# Interface replacements in a nanobody designed against a bacterial N-acetyltransferase

The starting design is a 124-residue nanobody (VHH) modelled against bacterial UDP-4-amino-4,6-dideoxy-N-acetyl-beta-L-altrosamine N-acetyltransferase, which it meets mainly through CDR2 and CDR3.

Target sequence: MPRREDCRLRPVAEDDLELVLNWRNSERIRRNMYGDHIISMEEHKAWFNRLKDDSSAVYLLFEVCQTPVGMVYFTDIDRKNSKCFWGFYLGEDNLPRGTGTILGVSGMEYAFEILQIRKLCGEAFQFNSASVKFFQKLGFAREGHFVRHVLKEGVYEDVISFALFKDCWQDRRNELERTAFHV

Starting nanobody: QVQLVETGGGLVQPGGSLRLSCTASGFTFSDYFMNWVRQAPGKGLEWLSLILTQNGITSYADSVKGRFTISRDNAKNTLYLQMNSLQPDDTAVYFCARSRFIKVGRKLESLDHWGQGTQVTVSS

Modelled complex:
């Protein structure tokens, strides 16, 4: 449903901090993150202030019709090896069908066209079946399975690692765009 | 009123270097991505480089990668382009431009305000 001309990415700004904090602390989003605890506004502001000087991370809001609806972020940006990790989520659960696919495709274009990364890496808990399937839908290859890797709510959970290379993305980019925007 | 003013252009010999500056006023400079774009005589616009809201996250067109370096000083509201190893093909008017958003696959469409441009001429 969202049209290409209505979608854009922009940096997280100070005025977004309450919105982003509320999203990150929601049970729906927090349960899929490595950290378990509820983040305070003081912690969140400290993170935002550190982000200003951190050339290894980029955090972006995804907007549809000028309304923030999700996040995409890139971490551990490694210029020597031209690789980074990414993550994303929709902030609300009442968005039009296909909004998540547009967010993913937009994030991949940002990584390969703006950050100019060779290798885009992602991780998901094994129990997060939706994310695991979504990485595969976007063309990511599974690179690893880390057994009982992260303590999450008292249980050591498995983590699946994924990667997508720029040349593989270039071969599929028109198909991905057509899938995202139904064109 | 939003203003972007480029300086530092001029005539340079092949292999030479120039440093362009772009002074911004009328907006919160640190909230915007900044870009360099050029237009060679009789040609269309060529996007060259982008820097996010702070130093350290940059991208470059293949035609200038390794030779040009974009940087910014948010305290001085100033954007820079260090241009090394200049060749006659680099002769163009050079513009700075701002963007608040990235429209996927359409970098030039994301640019909402432009400077007047500064001429760079590379000639032996």
């Amino acid at each position: 449903m969202p049209r290409r001309e209505d979608c854009r990415l922009r940096p997280v700004a100070e005025d977004d901090l309450e919105l982003v904090l509320n999203w990150r602390n929601s049970e729906r989003i927090r349960r899929n993150m490595y950290g378990d605890h509820i983040i305070s506004m003081e912690e969140h502001k400290a993170w935002f202030n550190r982000l200003k000087d951190d050339s290894s991370a980029v955090y972006l809001l995804f907007e549809v019709c000028q309304t923030p609806v999700g996040m995409v972020y890139f971490t551990d940006i490694d210029r020597k090896n031209s690789k980074c990790f990414w993550g994303f989520y929709l902030g609300e659960d009442n968005l039009p069908r296909g909004t998540g696919t547009i967010l993913g495709v937009s994030g991949m274009e940002y990584a390969f066209e703006i950050l100019q990364i060779r290798k885009l890496c992602g991780e998901a808990f094994q129990f997060n079946s939706a994310s695991v399937k979504f990485f595969q839908k976007l063309g990511f290859a599974r690179e690893g399975h880390f057994v009982r890797h992260v303590l999450k709510e008292g249980v050591y959970e498995d983590v699946i690692s994924f990667a997508l290379f720029k040349d593989c993305w270039q071969d599929r980019r028109n198909e991905l765009e057509r899938t995202a925007f139904h064109v | 009123q939003v203003q972007l003013v480029e300086t530092g252009g001029g005539l340079v010999q092949p292999g030479g270097s120039l440093r362009l500056s772009c002074t911004a006023s009328g907006f919160t400079f640190s909230d915007y991505f900044m870009n360099w774009v050029r237009q060679a005589p009789g040609k269309g616009l060529e996007w060259l480089s982008l820097i996010l809201t702070q130093n350290g996250i940059t991208s470059y067109a293949d035609s200038v990668k390794g030779r040009f370096t974009i940087s910014r000083d948010n305290a001085k509201n100033t954007l820079y382009l260090q241009m090394n190893s200049l060749q006659p093909d680099d002769t163009a008017v050079y513009f700075c431009a701002r963007s608040r958003f990235i429209k996927v696959g359409r970098k030039l469409e994301s640019l909402d305000h432009w400077g007047q441009g500064t001429q760079v001429t590379v000639s032996s």

Residues are numbered sequentially along each chain, without an antibody numbering scheme. In CDR3, I102 forms a backbone hydrogen bond with target strand residue L9 and rests against target helix residues Y110 and I114. Nanobody F101 lies across target R8 and R10, and nanobody K107 forms a salt bridge with target E113. CDR2 covers target K52, S55, V58, I114 and Q116, while F33 in CDR1 meets target P11. All structures and outcomes here come from computation, and none is measured.

## Round 1: G56M

G56M is predicted to leave binding essentially unchanged. Neither glycine nor methionine makes a lasting target contact from this CDR2 position. The starting design remains the current lead, the design on which each new replacement is made.

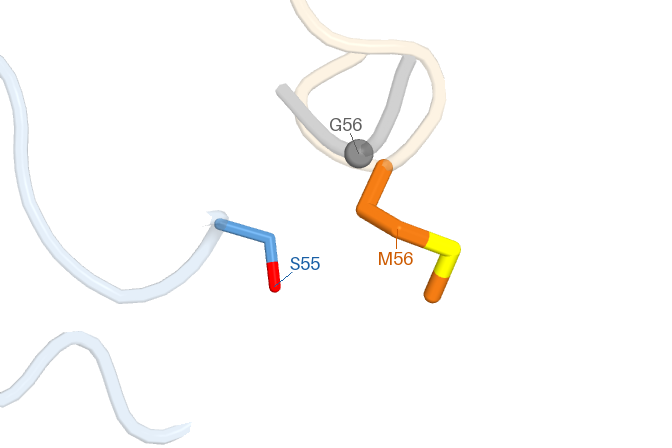
G56M near target S55, with the old side chain in gray, the new one in orange and target residues in blue. Each close-up shows one of several predicted models, with close polar atoms joined by dashes; the discussion ignores those that don't recur across predictions.

## Round 2: Q54N

With Q54N, predicted binding stays about the same. The CDR2 glutamine rests against target K52, which asparagine, one methylene shorter, only grazes. That packing appears to contribute little, and the replacement is not kept.

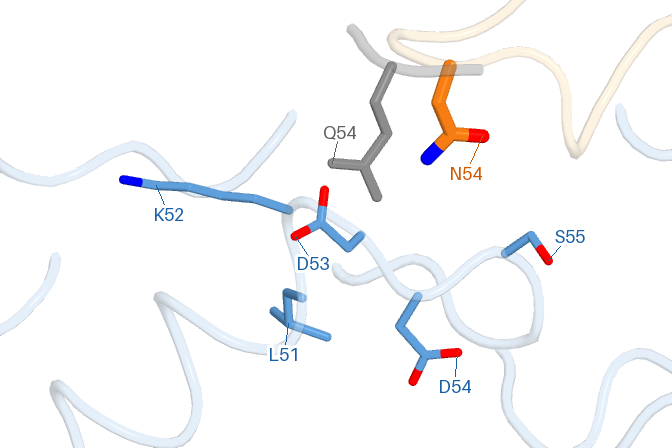
Q54N beside target L51 through S55.

## Round 3: L52M/G56H

L52M/G56H makes no appreciable difference to predicted binding. In CDR2, methionine retains leucine's contact with target V58 and also reaches Y110, while histidine adds packing against target S55. These extra contacts bring no evident benefit, so the current lead stands.

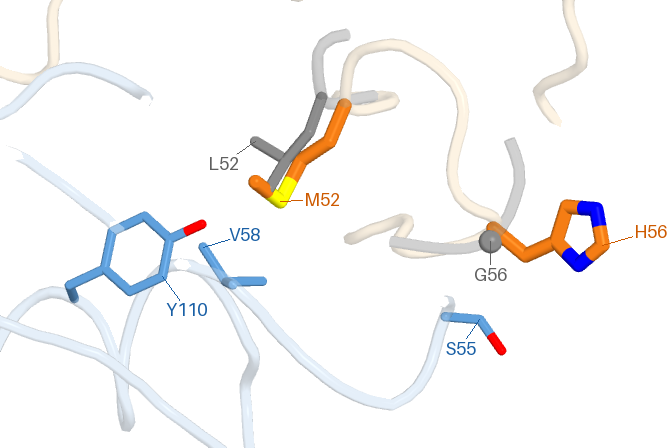
L52M/G56H with target S55, V58 and Y110.

## Round 4: I102R/G105D

I102R/G105D is predicted to weaken binding greatly and is discarded. In the current lead, I102 ties CDR3 to target L9, Y110 and I114, whereas nanobody G105 has no stable partner. The variant cannot be placed reliably on the target. A charged arginine plausibly suits this nonpolar patch poorly, but the aspartate could also disturb the loop.

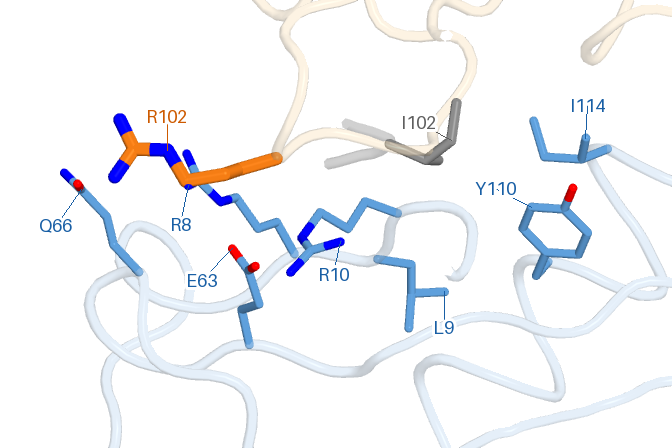
I102R, with the variant overlaid on the earlier design's pose, near target L9, Y110 and I114.

## Round 5: G56S

The G56S variant is predicted to bind more weakly and is set aside. Glycine has no persistent target contact to lose, and the variant's placement is uncertain. The contacts do not explain the result, and bulk alone is an unlikely cause, since methionine and histidine are tolerated here.

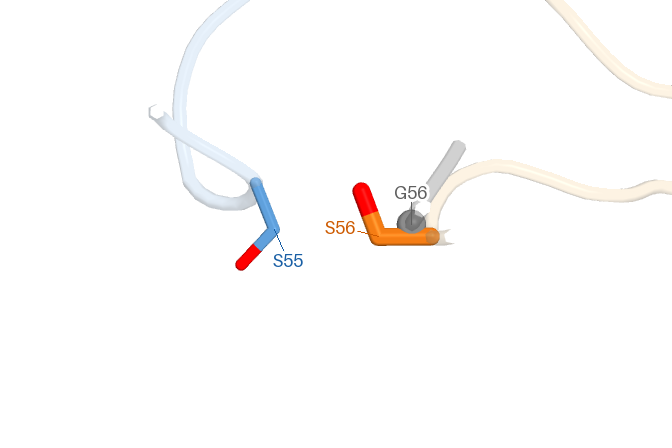
G56S near target S55.

## Round 6: S59G

Predicted binding weakens with S59G, so serine stays. This CDR2 residue hydrogen-bonds to the backbone of target I114 and fits against I114 and Q116 at the end of a helix. The variant has no dependable modelled arrangement, but loss of the hydroxyl and added backbone flexibility are both plausible causes.

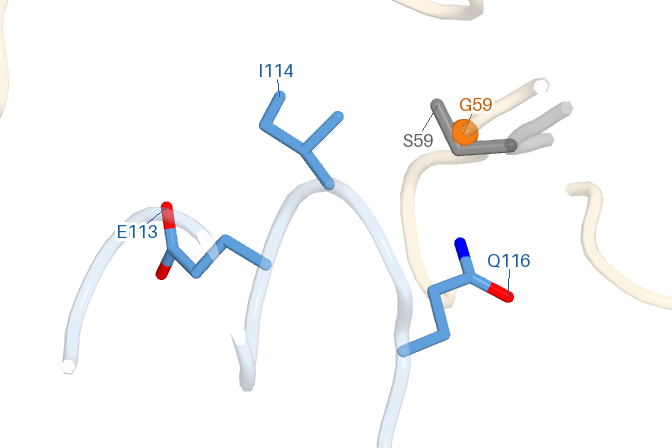
S59G with target E113, I114 and Q116.

## Round 7: Q54V/V104K

Q54V/V104K is predicted to bind much more weakly and is not retained. In the current lead, Q54 touches target K52, and V104 lies against target E109 while its backbone hydrogen-bonds to target R4. The new contacts cannot be assigned with confidence. Lysine might be repelled by R4 despite the nearby glutamate, although its effect cannot be separated from that of Q54V.

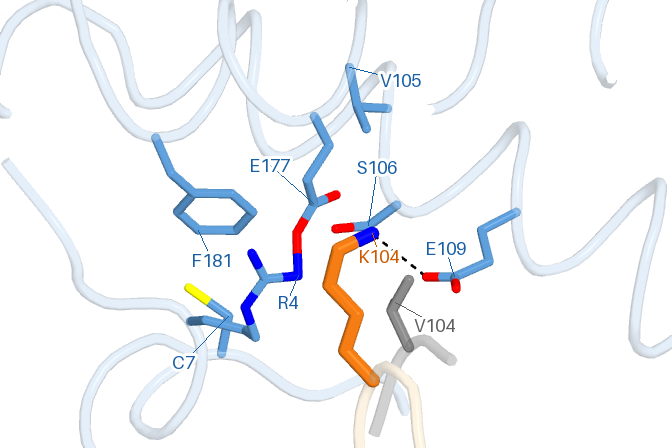
V104K among target residues including R4, C7, S106 and E109.

## Round 8: T58Y/R106L

T58Y/R106L leaves predicted binding roughly level. In CDR2, tyrosine leans on target R79, which threonine only brushes. In CDR3, leucine removes a positive charge close to target R4. Elsewhere, gains such as a backbone hydrogen bond from nanobody G56 to target R79 accompany lost packing of nanobody Q54 and I102 against target K52 and Y110, respectively. These shifts may offset one another, and the current lead is unchanged.

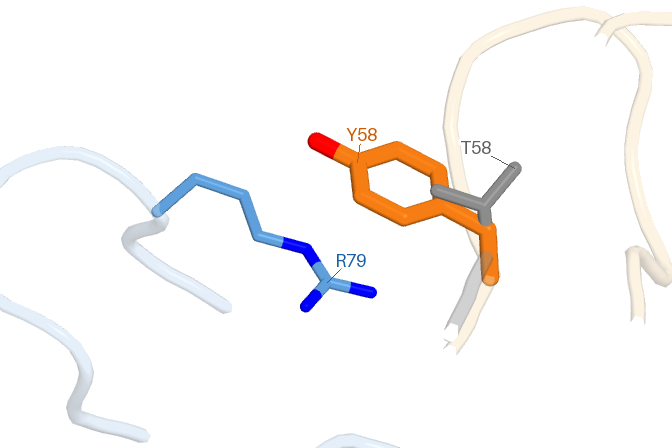
T58Y beside target R79.

## Round 9: Q54N/R100P

The Q54N/R100P variant is predicted to bind about as tightly as the current lead and is not adopted. Asparagine trades packing against target K52 for a hydrogen bond to its backbone. In CDR3, proline, like the arginine it replaces, only skims target R10 and P11. Nanobody K103 also gains a hydrogen bond to the backbone of target E5, without a net advantage.

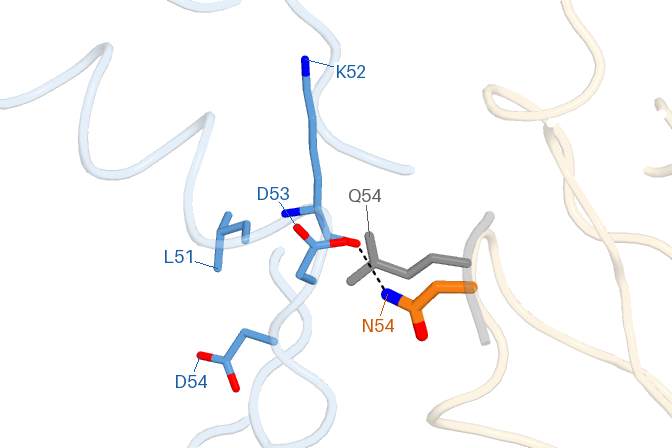
Q54N with target L51, K52, D53 and D54.

## Round 10: F33Y/V104I

F33Y/V104I is predicted to strengthen binding greatly and becomes the current lead. In CDR1, tyrosine preserves the ring contact with target P11 and adds a hydrogen bond to target Y110, as its hydroxyl allows. In CDR3, isoleucine keeps the backbone hydrogen bond to target R4, while its packing moves from target E109 to L9 and S106. Nanobody I102 loses its packing against target Y110.

Both replacements extend a side chain while retaining much of its character. The new hydrogen bond and the longer nonpolar reach may each help, but neither replacement is tested alone.

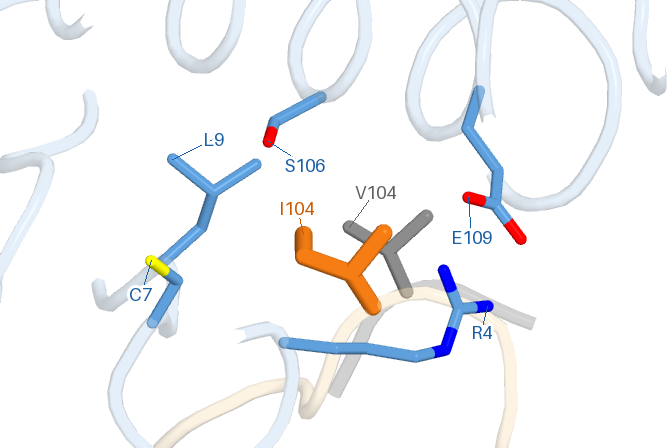
V104I with target R4, C7, L9, S106 and E109.

## Round 11: G105S

G105S is predicted to weaken binding and is dropped. In the current lead, this CDR3 glycine makes a backbone hydrogen bond to target E109. Serine loses the bond and makes only glancing contact with target R4 and R173. The loop may need glycine's conformational freedom to present its backbone to E109.

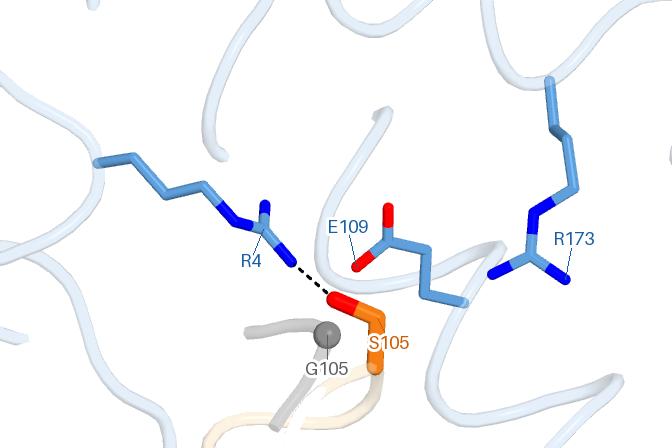
G105S near target R4, E109 and R173.

## Round 12: G105T

Weaker binding is also predicted for G105T, and glycine is retained. Threonine likewise forfeits the hydrogen bond, merely brushing target R4, E109 and R173, while nanobody I57 shifts from target S55 to L115. The same loss with two small polar residues suggests that this position accommodates a side chain poorly.

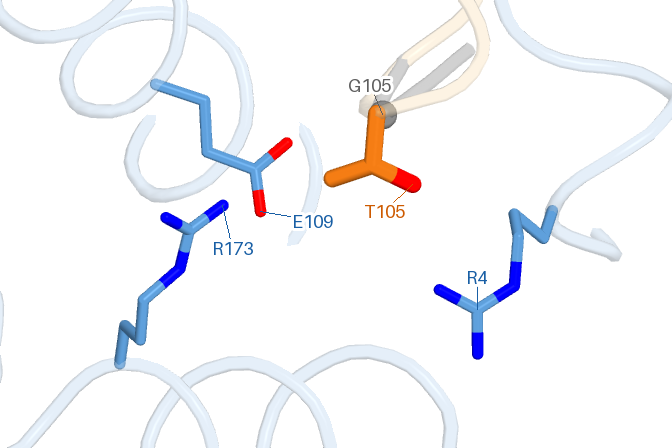
G105T near target R4, E109 and R173.

## Round 13: Y33P/R100D

Y33P/R100D is predicted to bind far more weakly, leaving the current lead in place. Proline gives up the hydrogen bond to target Y110 and most of the contact with P11. Aspartate removes a like-charge pairing with target R10 but scarcely reaches that residue, and nanobody F101 also loses its packing against R10. New contacts from nanobody I57 and K65 do not compensate. Loss of the tyrosine is a plausible cause, though the two effects are not separated.

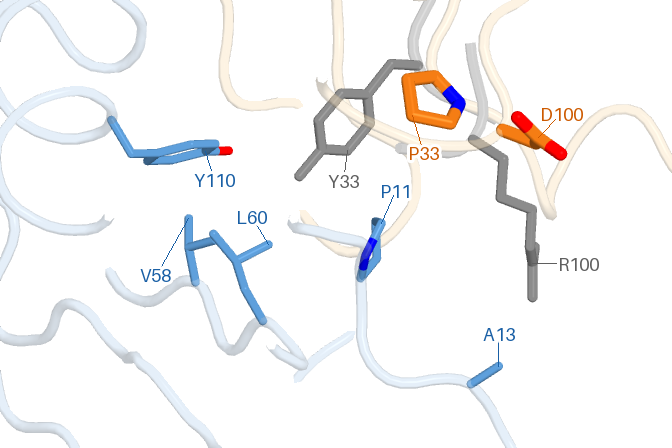
Y33P/R100D with target P11, A13, V58, L60 and Y110.

## Round 14: S59Y/R100S

Predicted binding weakens sharply with S59Y/R100S, and neither replacement is kept. In the current lead, S59 hydrogen-bonds to the backbone of target I114 and touches Q116, while nanobody R100 sits near the like-charged target R10. No reliable complex emerges for the variant. Tyrosine may be too large for the serine's site, which together with round 6 suggests a preference for a small hydrogen-bonding residue, but R100S may contribute.

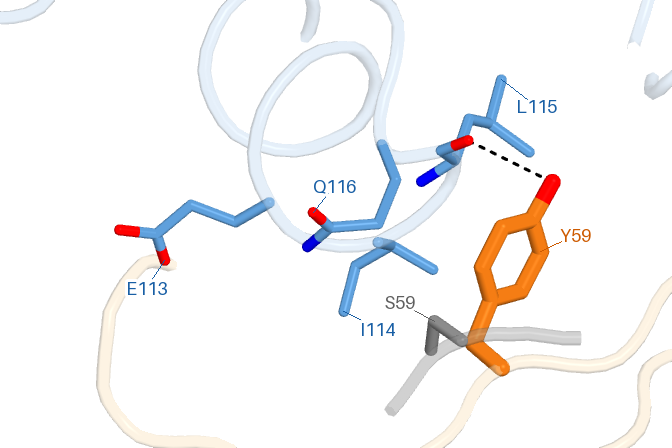
S59Y beside target E113 through Q116.

## Round 15: Q54N

Q54N is predicted to strengthen binding and joins the current lead. Asparagine replaces glutamine's packing against target K52 with a hydrogen bond to its backbone, and nanobody I57 moves from target S55 to L115. The same replacement brings no gain in round 2, or in round 9, where this hydrogen bond also forms. Its benefit therefore seems to depend on the F33Y/V104I background, and the bond alone does not explain it.

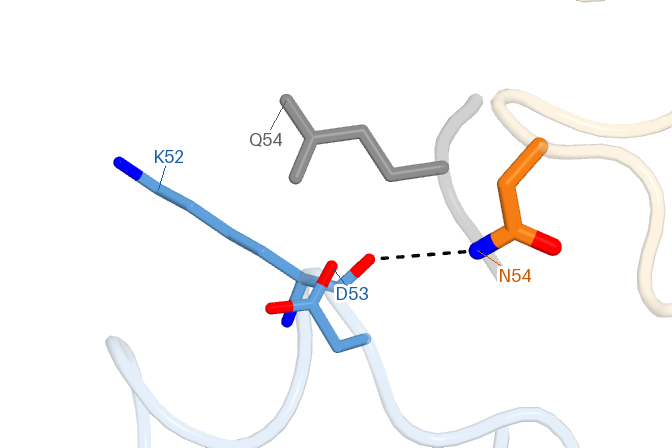
Q54N beside target K52 and D53.

## Final design and target preferences

The best design overall carries F33Y/Q54N/V104I. It is predicted to bind much more tightly than the starting design, with moderate confidence in the modelled interface.

Final nanobody: QVQLVETGGGLVQPGGSLRLSCTASGFTFSDYYMNWVRQAPGKGLEWLSLILTNNGITSYADSVKGRFTISRDNAKNTLYLQMNSLQPDDTAVYFCARSRFIKIGRKLESLDHWGQGTQVTVSS

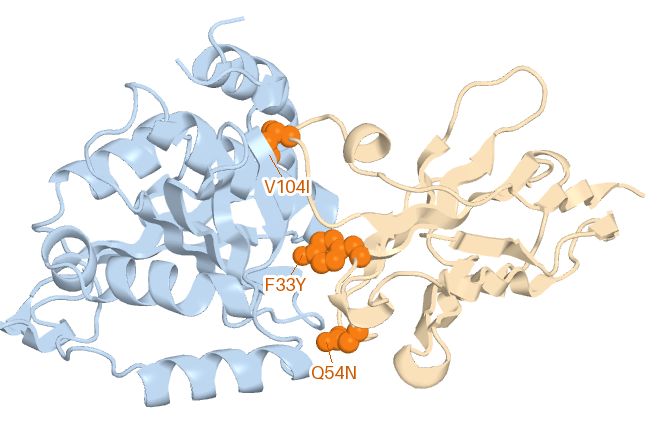
The final complex, with the target in pale blue, the nanobody in pale orange and the side chains that differ from the start as orange spheres.

The predictions favor a CDR3 that bridges the target strand at R8 to R10 and the helix around Y110. It uses an aromatic residue at 101, branched nonpolar residues at 102 and 104, glycine at 105 for a backbone hydrogen bond to target E109, and lysine at 107 opposite target E113. Outside CDR3, they favor tyrosine at 33 against target P11 and Y110, serine at 59 against the backbone of target I114 and, in this background, asparagine at 54 against the backbone of target K52. Support for nanobody positions 101 and 107 comes from contacts alone, and the gain at 33 and 104 belongs to the pair.

The predictions disfavor serine or threonine at nanobody position 105, glycine at 59 and serine at 56. Paired replacements also argue, less directly, against positive charge at 102 or 104, proline at 33 and a bulky ring at 59. Extra packing from 52, 56 or 58 brings no computed gain, and neither does any tested pair that removes the arginine at 100 or 106. Overall, the models favor conservative replacements that preserve the nonpolar contacts and backbone hydrogen bonds.